# Fitting a helical minibinder to an XRE-type protein

The site posed a problem of mixed chemistry. Exposed leucines and phenylalanines lay close to arginines, lysines and acidic groups, so a binder had to cover greasy surface without burying charges unpaired. The target was a putative XRE-type DNA-binding protein from Longimicrobium, and the binder had 70 residues.

Target sequence: MIGHVTPADANIFADLGFEPIEAASLFLRSQLMRELVVIMRQRELKQQEAAALFGVSQPRVSELKRGKIDSFTIDSLVNMLAHAGMEVRVSLKKADEPRVVAPEVEEEWPEPEHALG

Starting binder: MSKAMEKFLYFAKNGEKIAYLAVVIFEMDREERLELLKNEELKKLFKRAMTHWIYYDDEEKEKIKKEVLQ

Structure prediction before any mutation:
């Protein structure tokens, strides 16, 4: 059993086996969600305060904190960040690596029962 | 069923901290992870676990790893 290693700036969803196109969307959304959570932590916001700042309901903040990524679109996350005074800038770069390469480079050795106890 | 899968299902069933599931997922092999991705409910939990994991800084991640892998 060998621990998994993910490069610091790699797409963790692609690295763990999600289809590349799906993983791209999940990764971007997770990054935006993390930025919202960072704001909450840095400003020591309770959920009601975060809801007011982000322009959403308190249940939405609860979903954010629980990592319910399927409930968030990129559009909704950009809007929440804008309410908090954060500008989202977008840049594109041509991918150097084929999507196929990333899923095939798991060096998870086998075994195995270096099990949690 | 592997030990990692059994642990994943146990934590999921018992409502343990979602970040614990992330650590278990990292301990799985590729085929076990793909098995999770085939089940829609487990895939949702997989996504939540990874998203939640992303929220933690490195110090928090190491603490959670010790709690689970201990």
């Amino acid at each position: 059993m060998i621990g998994h290693v993910t490069p610091a700036d790699a797409n963790i969803f692609a690295d763990l086996g999600f289809e590349p196109i799906e993983a791209a969307s999940l990764f971007l959304r997770s990054q935006l969600m993390r930025e919202l959570v960072v704001i909450m932590r840095q400003r020591e916001l309770k959920q009601q305060e975060a809801a007011a700042l982000f322009g959403v309901s308190q249940p939405r903040v609860s979903e954010l904190k629980r990592g319910k990524i399927d409930s968030f679109t990129i559009d909704s996350l950009v809007n929440m960040l804008a309410h908090a005074g954060m500008e989202v800038r977008v840049s594109l770069k041509k991918a150097d690596e084929p999507r196929v390469v990333a899923p095939e480079v798991e060096e998870e050795w086998p075994e195995p029962e270096h099990a949690l106890g | 069923m592997s030990k990692a899968m059994e642990k994943f299902l146990y934590f999921a069933k018992n409502g343990e901290k979602i970040a614990y599931l992330a650590v278990v997922i990292f301990e799985m092999d590729r085929e076990e992870r793909l098995e999770l991705l085939k089940n829609e409910e487990l895939k949702k939990l997989f996504k939540r676990a990874m998203t939640h994991w992303i929220y933690y800084d490195d110090e928090e991640k190491e603490k959670i790893k010790k709690e689970v892998l201990q």

All structures and outcomes here were computed, and none was measured.

In the starting model, the binder's helix 4 ran from a hydrophobic patch formed by target I12, F13, L16 and F18 toward target R34, R41 and the basic stretch from K65 to K68. Helices 2 and 3 added contacts at the patch, and helix 5 reached target R41. Each round made changes to the working design, the best so far, and was compared with it.

## The patch around target L16 and F18

Round 1 combined I25L and F46L. Binder I25 had grazed target L16, while F46 had rested on target L16 and F18. The pair came out behind in the prediction. L25 remained marginal, and L46 made no lasting contact. Leucine may have been too short to reach the patch, though the two changes were not separated.

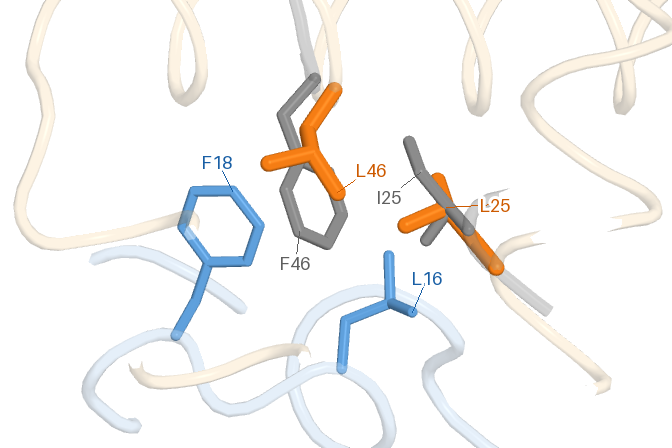
F46L and I25L near target L16 and F18, with old side chains in gray, new ones in orange and target residues in blue. In every panel, a dashed line is a polar contact in that particular model; some don't hold up in repeat predictions, and the text doesn't count them.

Round 2 replaced the same phenylalanine with F46N and added L34A, at a leucine that had brushed target G17. The prediction was about level, and the working design stayed. N46 still touched target F18, A34 lost contact, and binder I25 settled against target L16. The ring was evidently not indispensable, so its loss alone was an incomplete explanation for round 1.

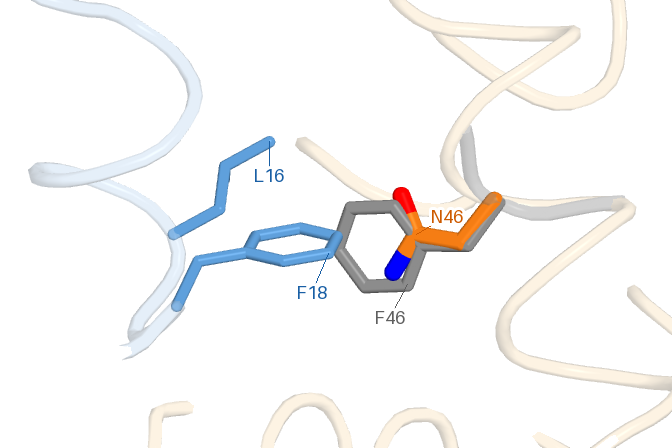
F46N beside target L16 and F18.

## The end of helix 4 and the flanking contacts

Round 3 made I54F and Y55M. Binder I54 had lain against target F13 and R34. Y55 had covered target M33, R34, V37, K65 and G67 and hydrogen-bonded to the backbone of target L64. These changes were expected to hurt. F54 lay against target I12 and S30 instead, while M55 kept part of the tyrosine's packing but lost the L64 bond. That missing bond or the rigid new ring could have been responsible.

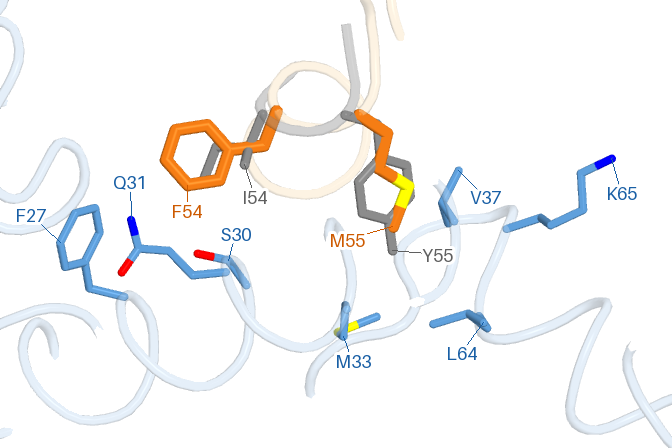
I54F and Y55M among target F27, S30, M33, V37, L64 and K65.

In round 4, M28Q altered a loop residue with no stable target contact, and R33K replaced an arginine lying on target L16. The design fell far behind in the prediction. K33 still touched L16 and Q28 stayed clear of the target, so the contacts did not explain the drop.

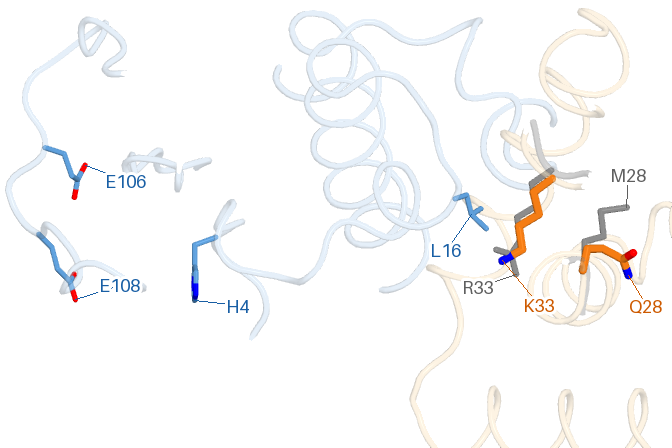
R33K and M28Q, with target H4, L16, E106 and E108.

Round 5 paired L37R with R48E. Binder L37 had covered target G17 and F18, and R48 had leaned on target K68. The combination was expected to hurt badly. E48 formed a salt bridge with K68, and R37 hydrogen-bonded to the backbone of target L16 and G17, but binder F26 lost its packing on target I12 and L16. A charged group at the hydrophobic patch may have disturbed the neighboring contacts.

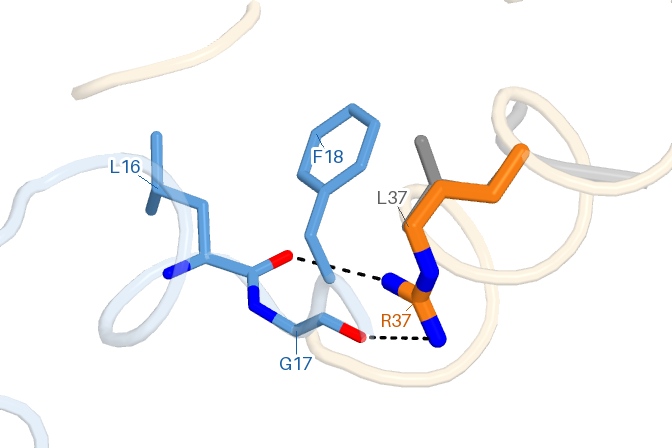
L37R against target L16, G17 and F18.

Round 6 removed acidic groups through E27A and E60N. Binder E27 had only skimmed target G3, whereas E60 had paired with target R41. Predicted binding hardly moved. Neither replacement kept a steady contact, suggesting that the salt bridge was worth little, as is common for ion pairs exposed to water.

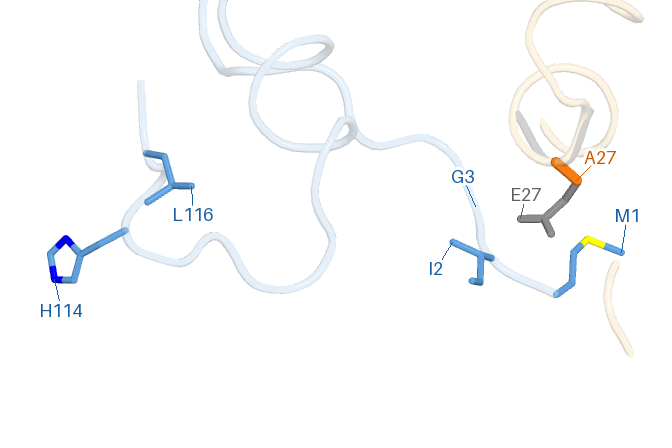
E27A near target M1, I2 and G3.

Round 7 repeated E27A with H52Q. The histidine had touched target R66 and hydrogen-bonded to the backbone of target K65. This too finished roughly even in the prediction. A27 grazed target M1, and Q52 bonded to the backbone of both K65 and R66. The added bond brought no clear benefit, perhaps because it merely replaced one to water.

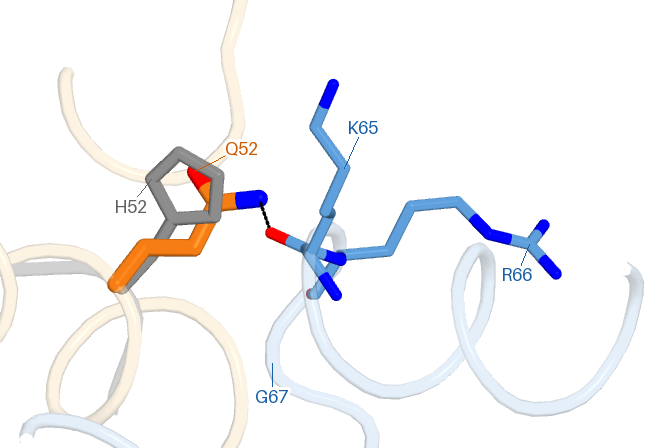
H52Q beside target K65, R66 and G67.

## Along helix 4, from K47 to Y55

Round 8, still on the starting sequence, introduced K47L and L69M. Binder K47 had stretched across target F18, L26 and I69 and formed a salt bridge with target D70, while binder L69 had no regular contact. The pair was expected to hurt. M69 stayed off the target, and L47 kept the hydrophobic contacts and added target F13, but lost D70. Lysine probably suited this spot because it offered both a greasy stem and a charged tip.

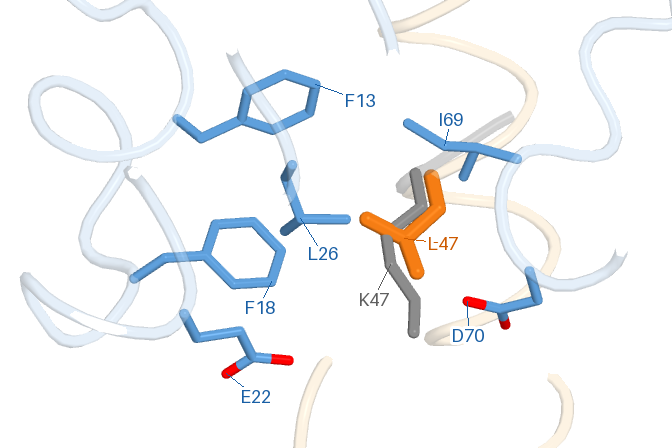
K47L among target F13, F18, E22, L26, I69 and D70.

Round 9 tried L37M, at the leucine on target G17 and F18, with I54D, at the isoleucine on target F13 and R34. The prediction showed little difference. M37 preserved the leucine's contacts, while D54 gave up F13 and formed a salt bridge with R34, plausibly an even trade.

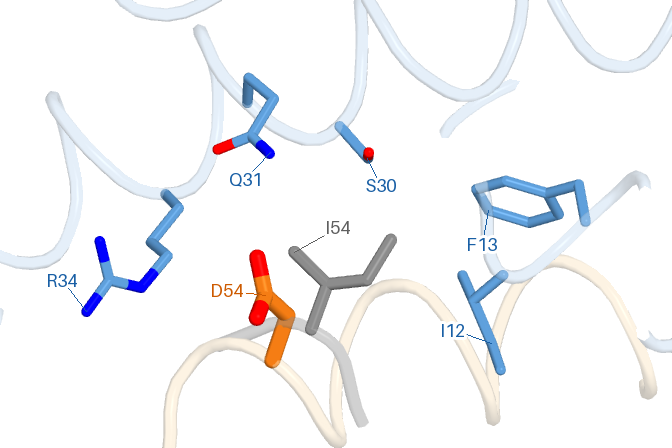
I54D with target F13, S30, Q31 and R34.

Round 10 made K47F and R48L, replacing the lysine paired with target D70 and the arginine against target K68. It came out far behind in the prediction. No reliable binding pose emerged, so new contacts could not be read, nor the cost divided between the changes.

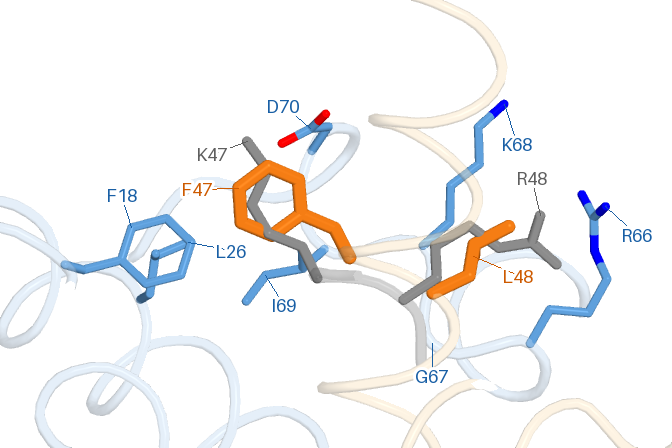
K47F and R48L, with target F18, L26, K68, I69 and D70.

In round 11, Y55R replaced the tyrosine spanning target M33, R34, V37 and K65, and V68I altered a binder residue without steady contact. The expected effect was about neutral. I68 stayed clear, while R55 packed on R34 and V37 and hydrogen-bonded to the backbone of target L64 and K65. Unlike methionine, arginine retained the L64 bond, suggesting that reach and a hydrogen-bond donor mattered more than aromaticity.

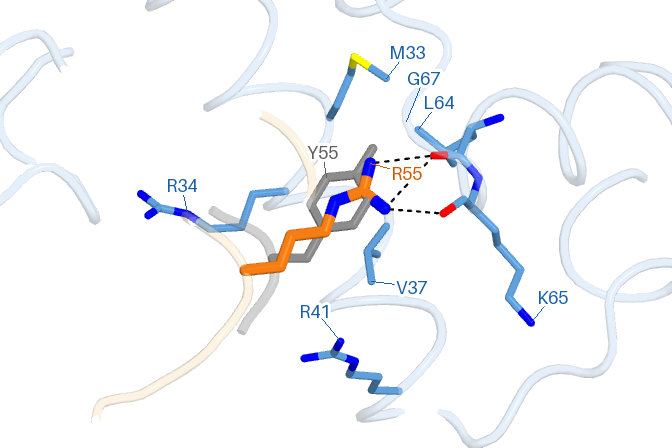
Y55R among target R34, V37, R41, L64 and K65.

Round 12 combined K47F with Y55L, removing the groups that had bonded to target D70 and the target L64 backbone. A large loss of binding was predicted, and the model gave no trustworthy pose. Neither replacement could supply the original polar bond, but their separate effects remained unknown.

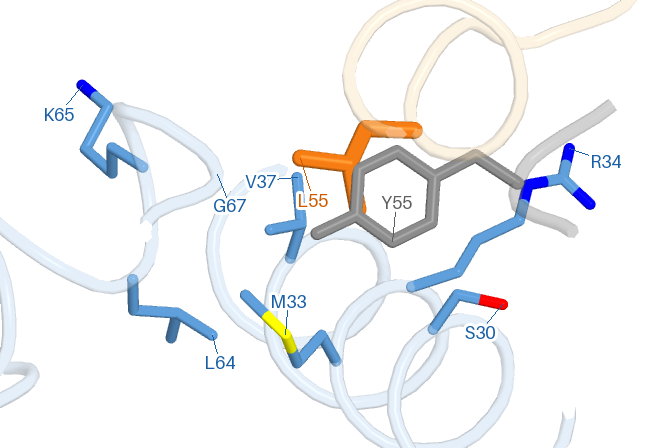
Y55L with target M33, R34, V37, L64 and K65.

Round 13 joined K47F, again at the lysine reaching target D70, to T51P, at a threonine touching target M33 and G67. This was expected to hurt severely. The binder shifted, leaving F47 on target F18 alone and P51 on G67. Proline may have distorted the helix, but K47F had now appeared in three heavy losses with different partners, making it the common suspect.

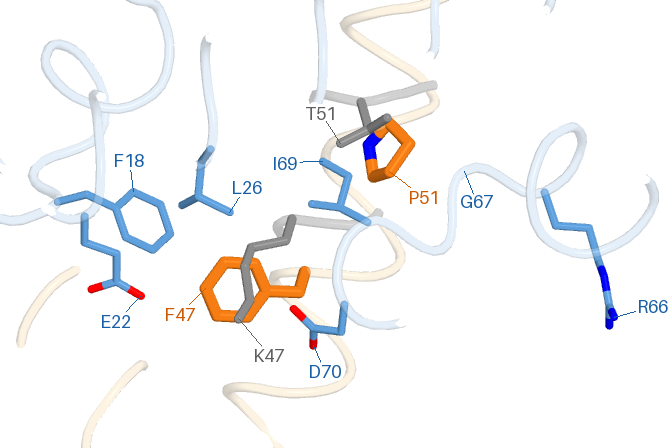
K47F and T51P near target F18, L26, G67 and D70.

Round 14 brought together R48E and I54M. The arginine had lain against target K68, and the isoleucine against target F13 and R34. The pair came out ahead in the prediction and became the working design. E48 formed a salt bridge with target R66 and packed on target G67 and K68, while M54 lay on target F27 and S30. An acid plausibly suited that basic stretch, and flexible methionine could reach different hydrophobic surface. Neither change could be credited alone, but the result pointed toward L37R as the likelier problem in round 5.

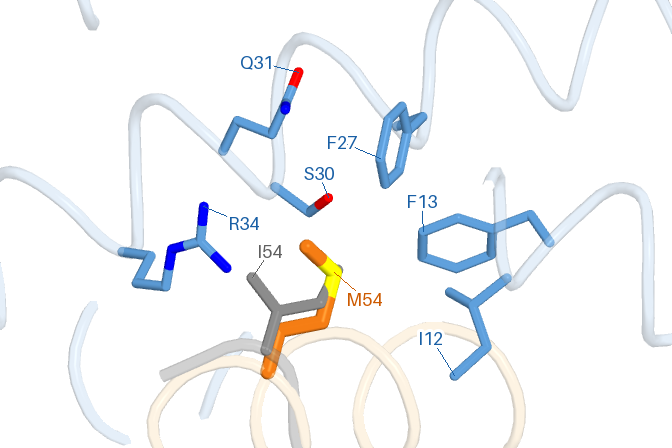
I54M among target F13, F27, S30, Q31 and R34.

Round 15 added V24L and H52V to that design. Binder V24 had no steady target contact, and H52 had touched target R66 and bonded to the target K65 backbone. These changes were expected to help, and both were carried forward. V52 kept the R66 packing without the hydrogen bond, L24 remained off the target, and binder E48 switched its salt bridge to target K68. A compact side chain may have fitted better against R66, or leucine may have improved the binder's own packing.

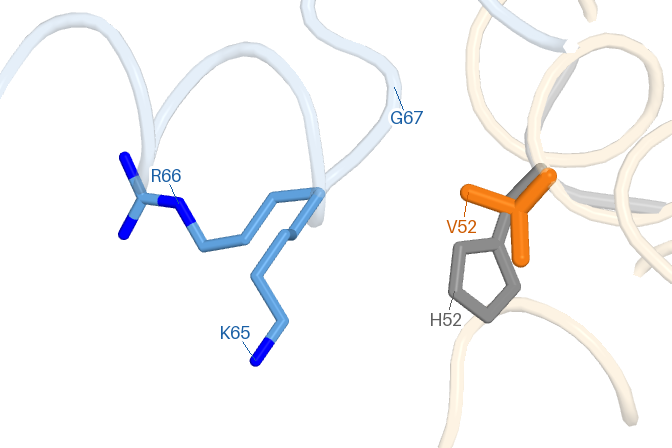
H52V beside target K65, R66 and G67.

## The binder's loops and helix 2

Round 16 made E16G and D29S, at binder loop positions with no persistent target contact. The prediction was essentially unchanged. Neither new residue engaged the target, consistent with these positions contributing little to the interface.

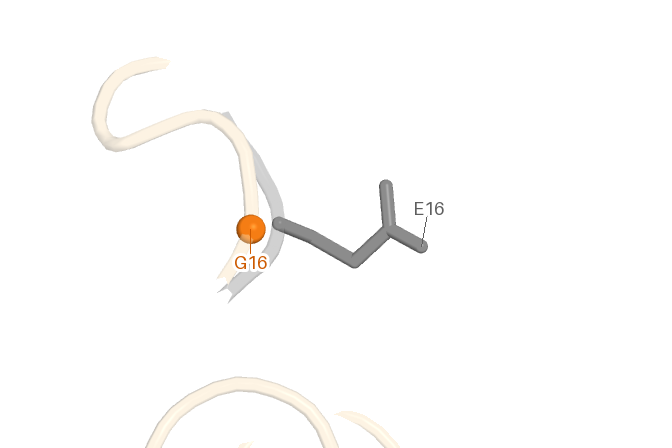
E16G, with no target residue close enough to be drawn.

Round 17 tested F26Q and Y56E. Binder F26 had covered target I12 and L16, and Y56 had just reached target R41. The design came out about level in the prediction and was not adopted. Q26 kept only the L16 contact, while binder M54 picked up I12. E56 paired with R41 as binder E60 let go, so contacts seemed mostly to have been exchanged.

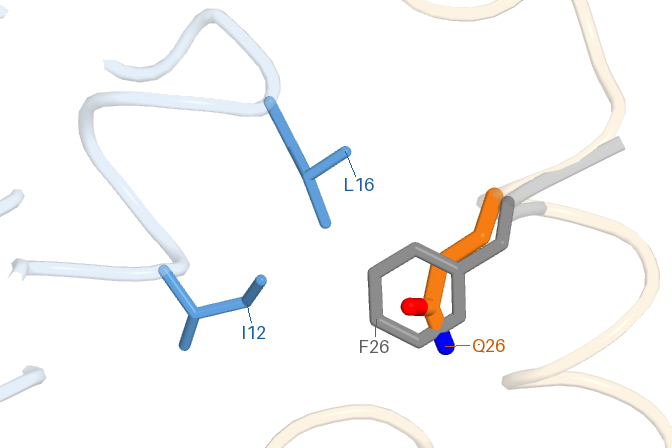
F26Q near target I12 and L16.

## The interface as a whole

The best design was the one from round 15, carrying V24L, R48E, H52V and I54M. It came out far ahead of the start in the prediction, with a confidently modelled interface.

Final binder: MSKAMEKFLYFAKNGEKIAYLAVLIFEMDREERLELLKNEELKKLFKEAMTVWMYYDDEEKEKIKKEVLQ

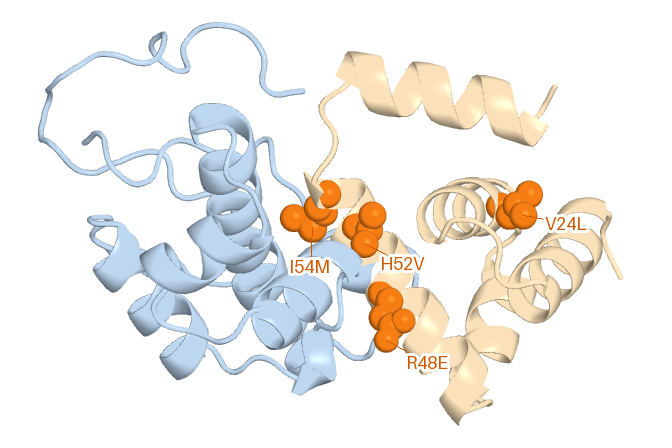
The final complex, with the target in pale blue, the binder in pale orange and the changed side chains as orange spheres.

The predictions favored a helix that matched the target's alternating greasy and charged surface. Binder F26, L37, F46 and M50 covered the hydrophobic patch, although 26 and 46 accepted polar amides in the pairs tested. Binder K43 and K47 lay on target F18 while pairing with target E22 and D70. Farther along, the favored combination was glutamate at 48 facing target K68, valine at 52 against target R66, and methionine at 54 on target F27. Position 55 appeared to need a long side chain able to pack on target R34 and V37 and donate a hydrogen bond to the target L64 backbone.

With the caution that changes always came in pairs, the predictions argued against hydrophobic replacements for binder K47, especially phenylalanine, and less firmly against arginine at 37, proline at 51 and purely nonpolar residues at 55. They also favored leaving binder M28 and R33 alone, since changing them together carried a large, unexplained cost.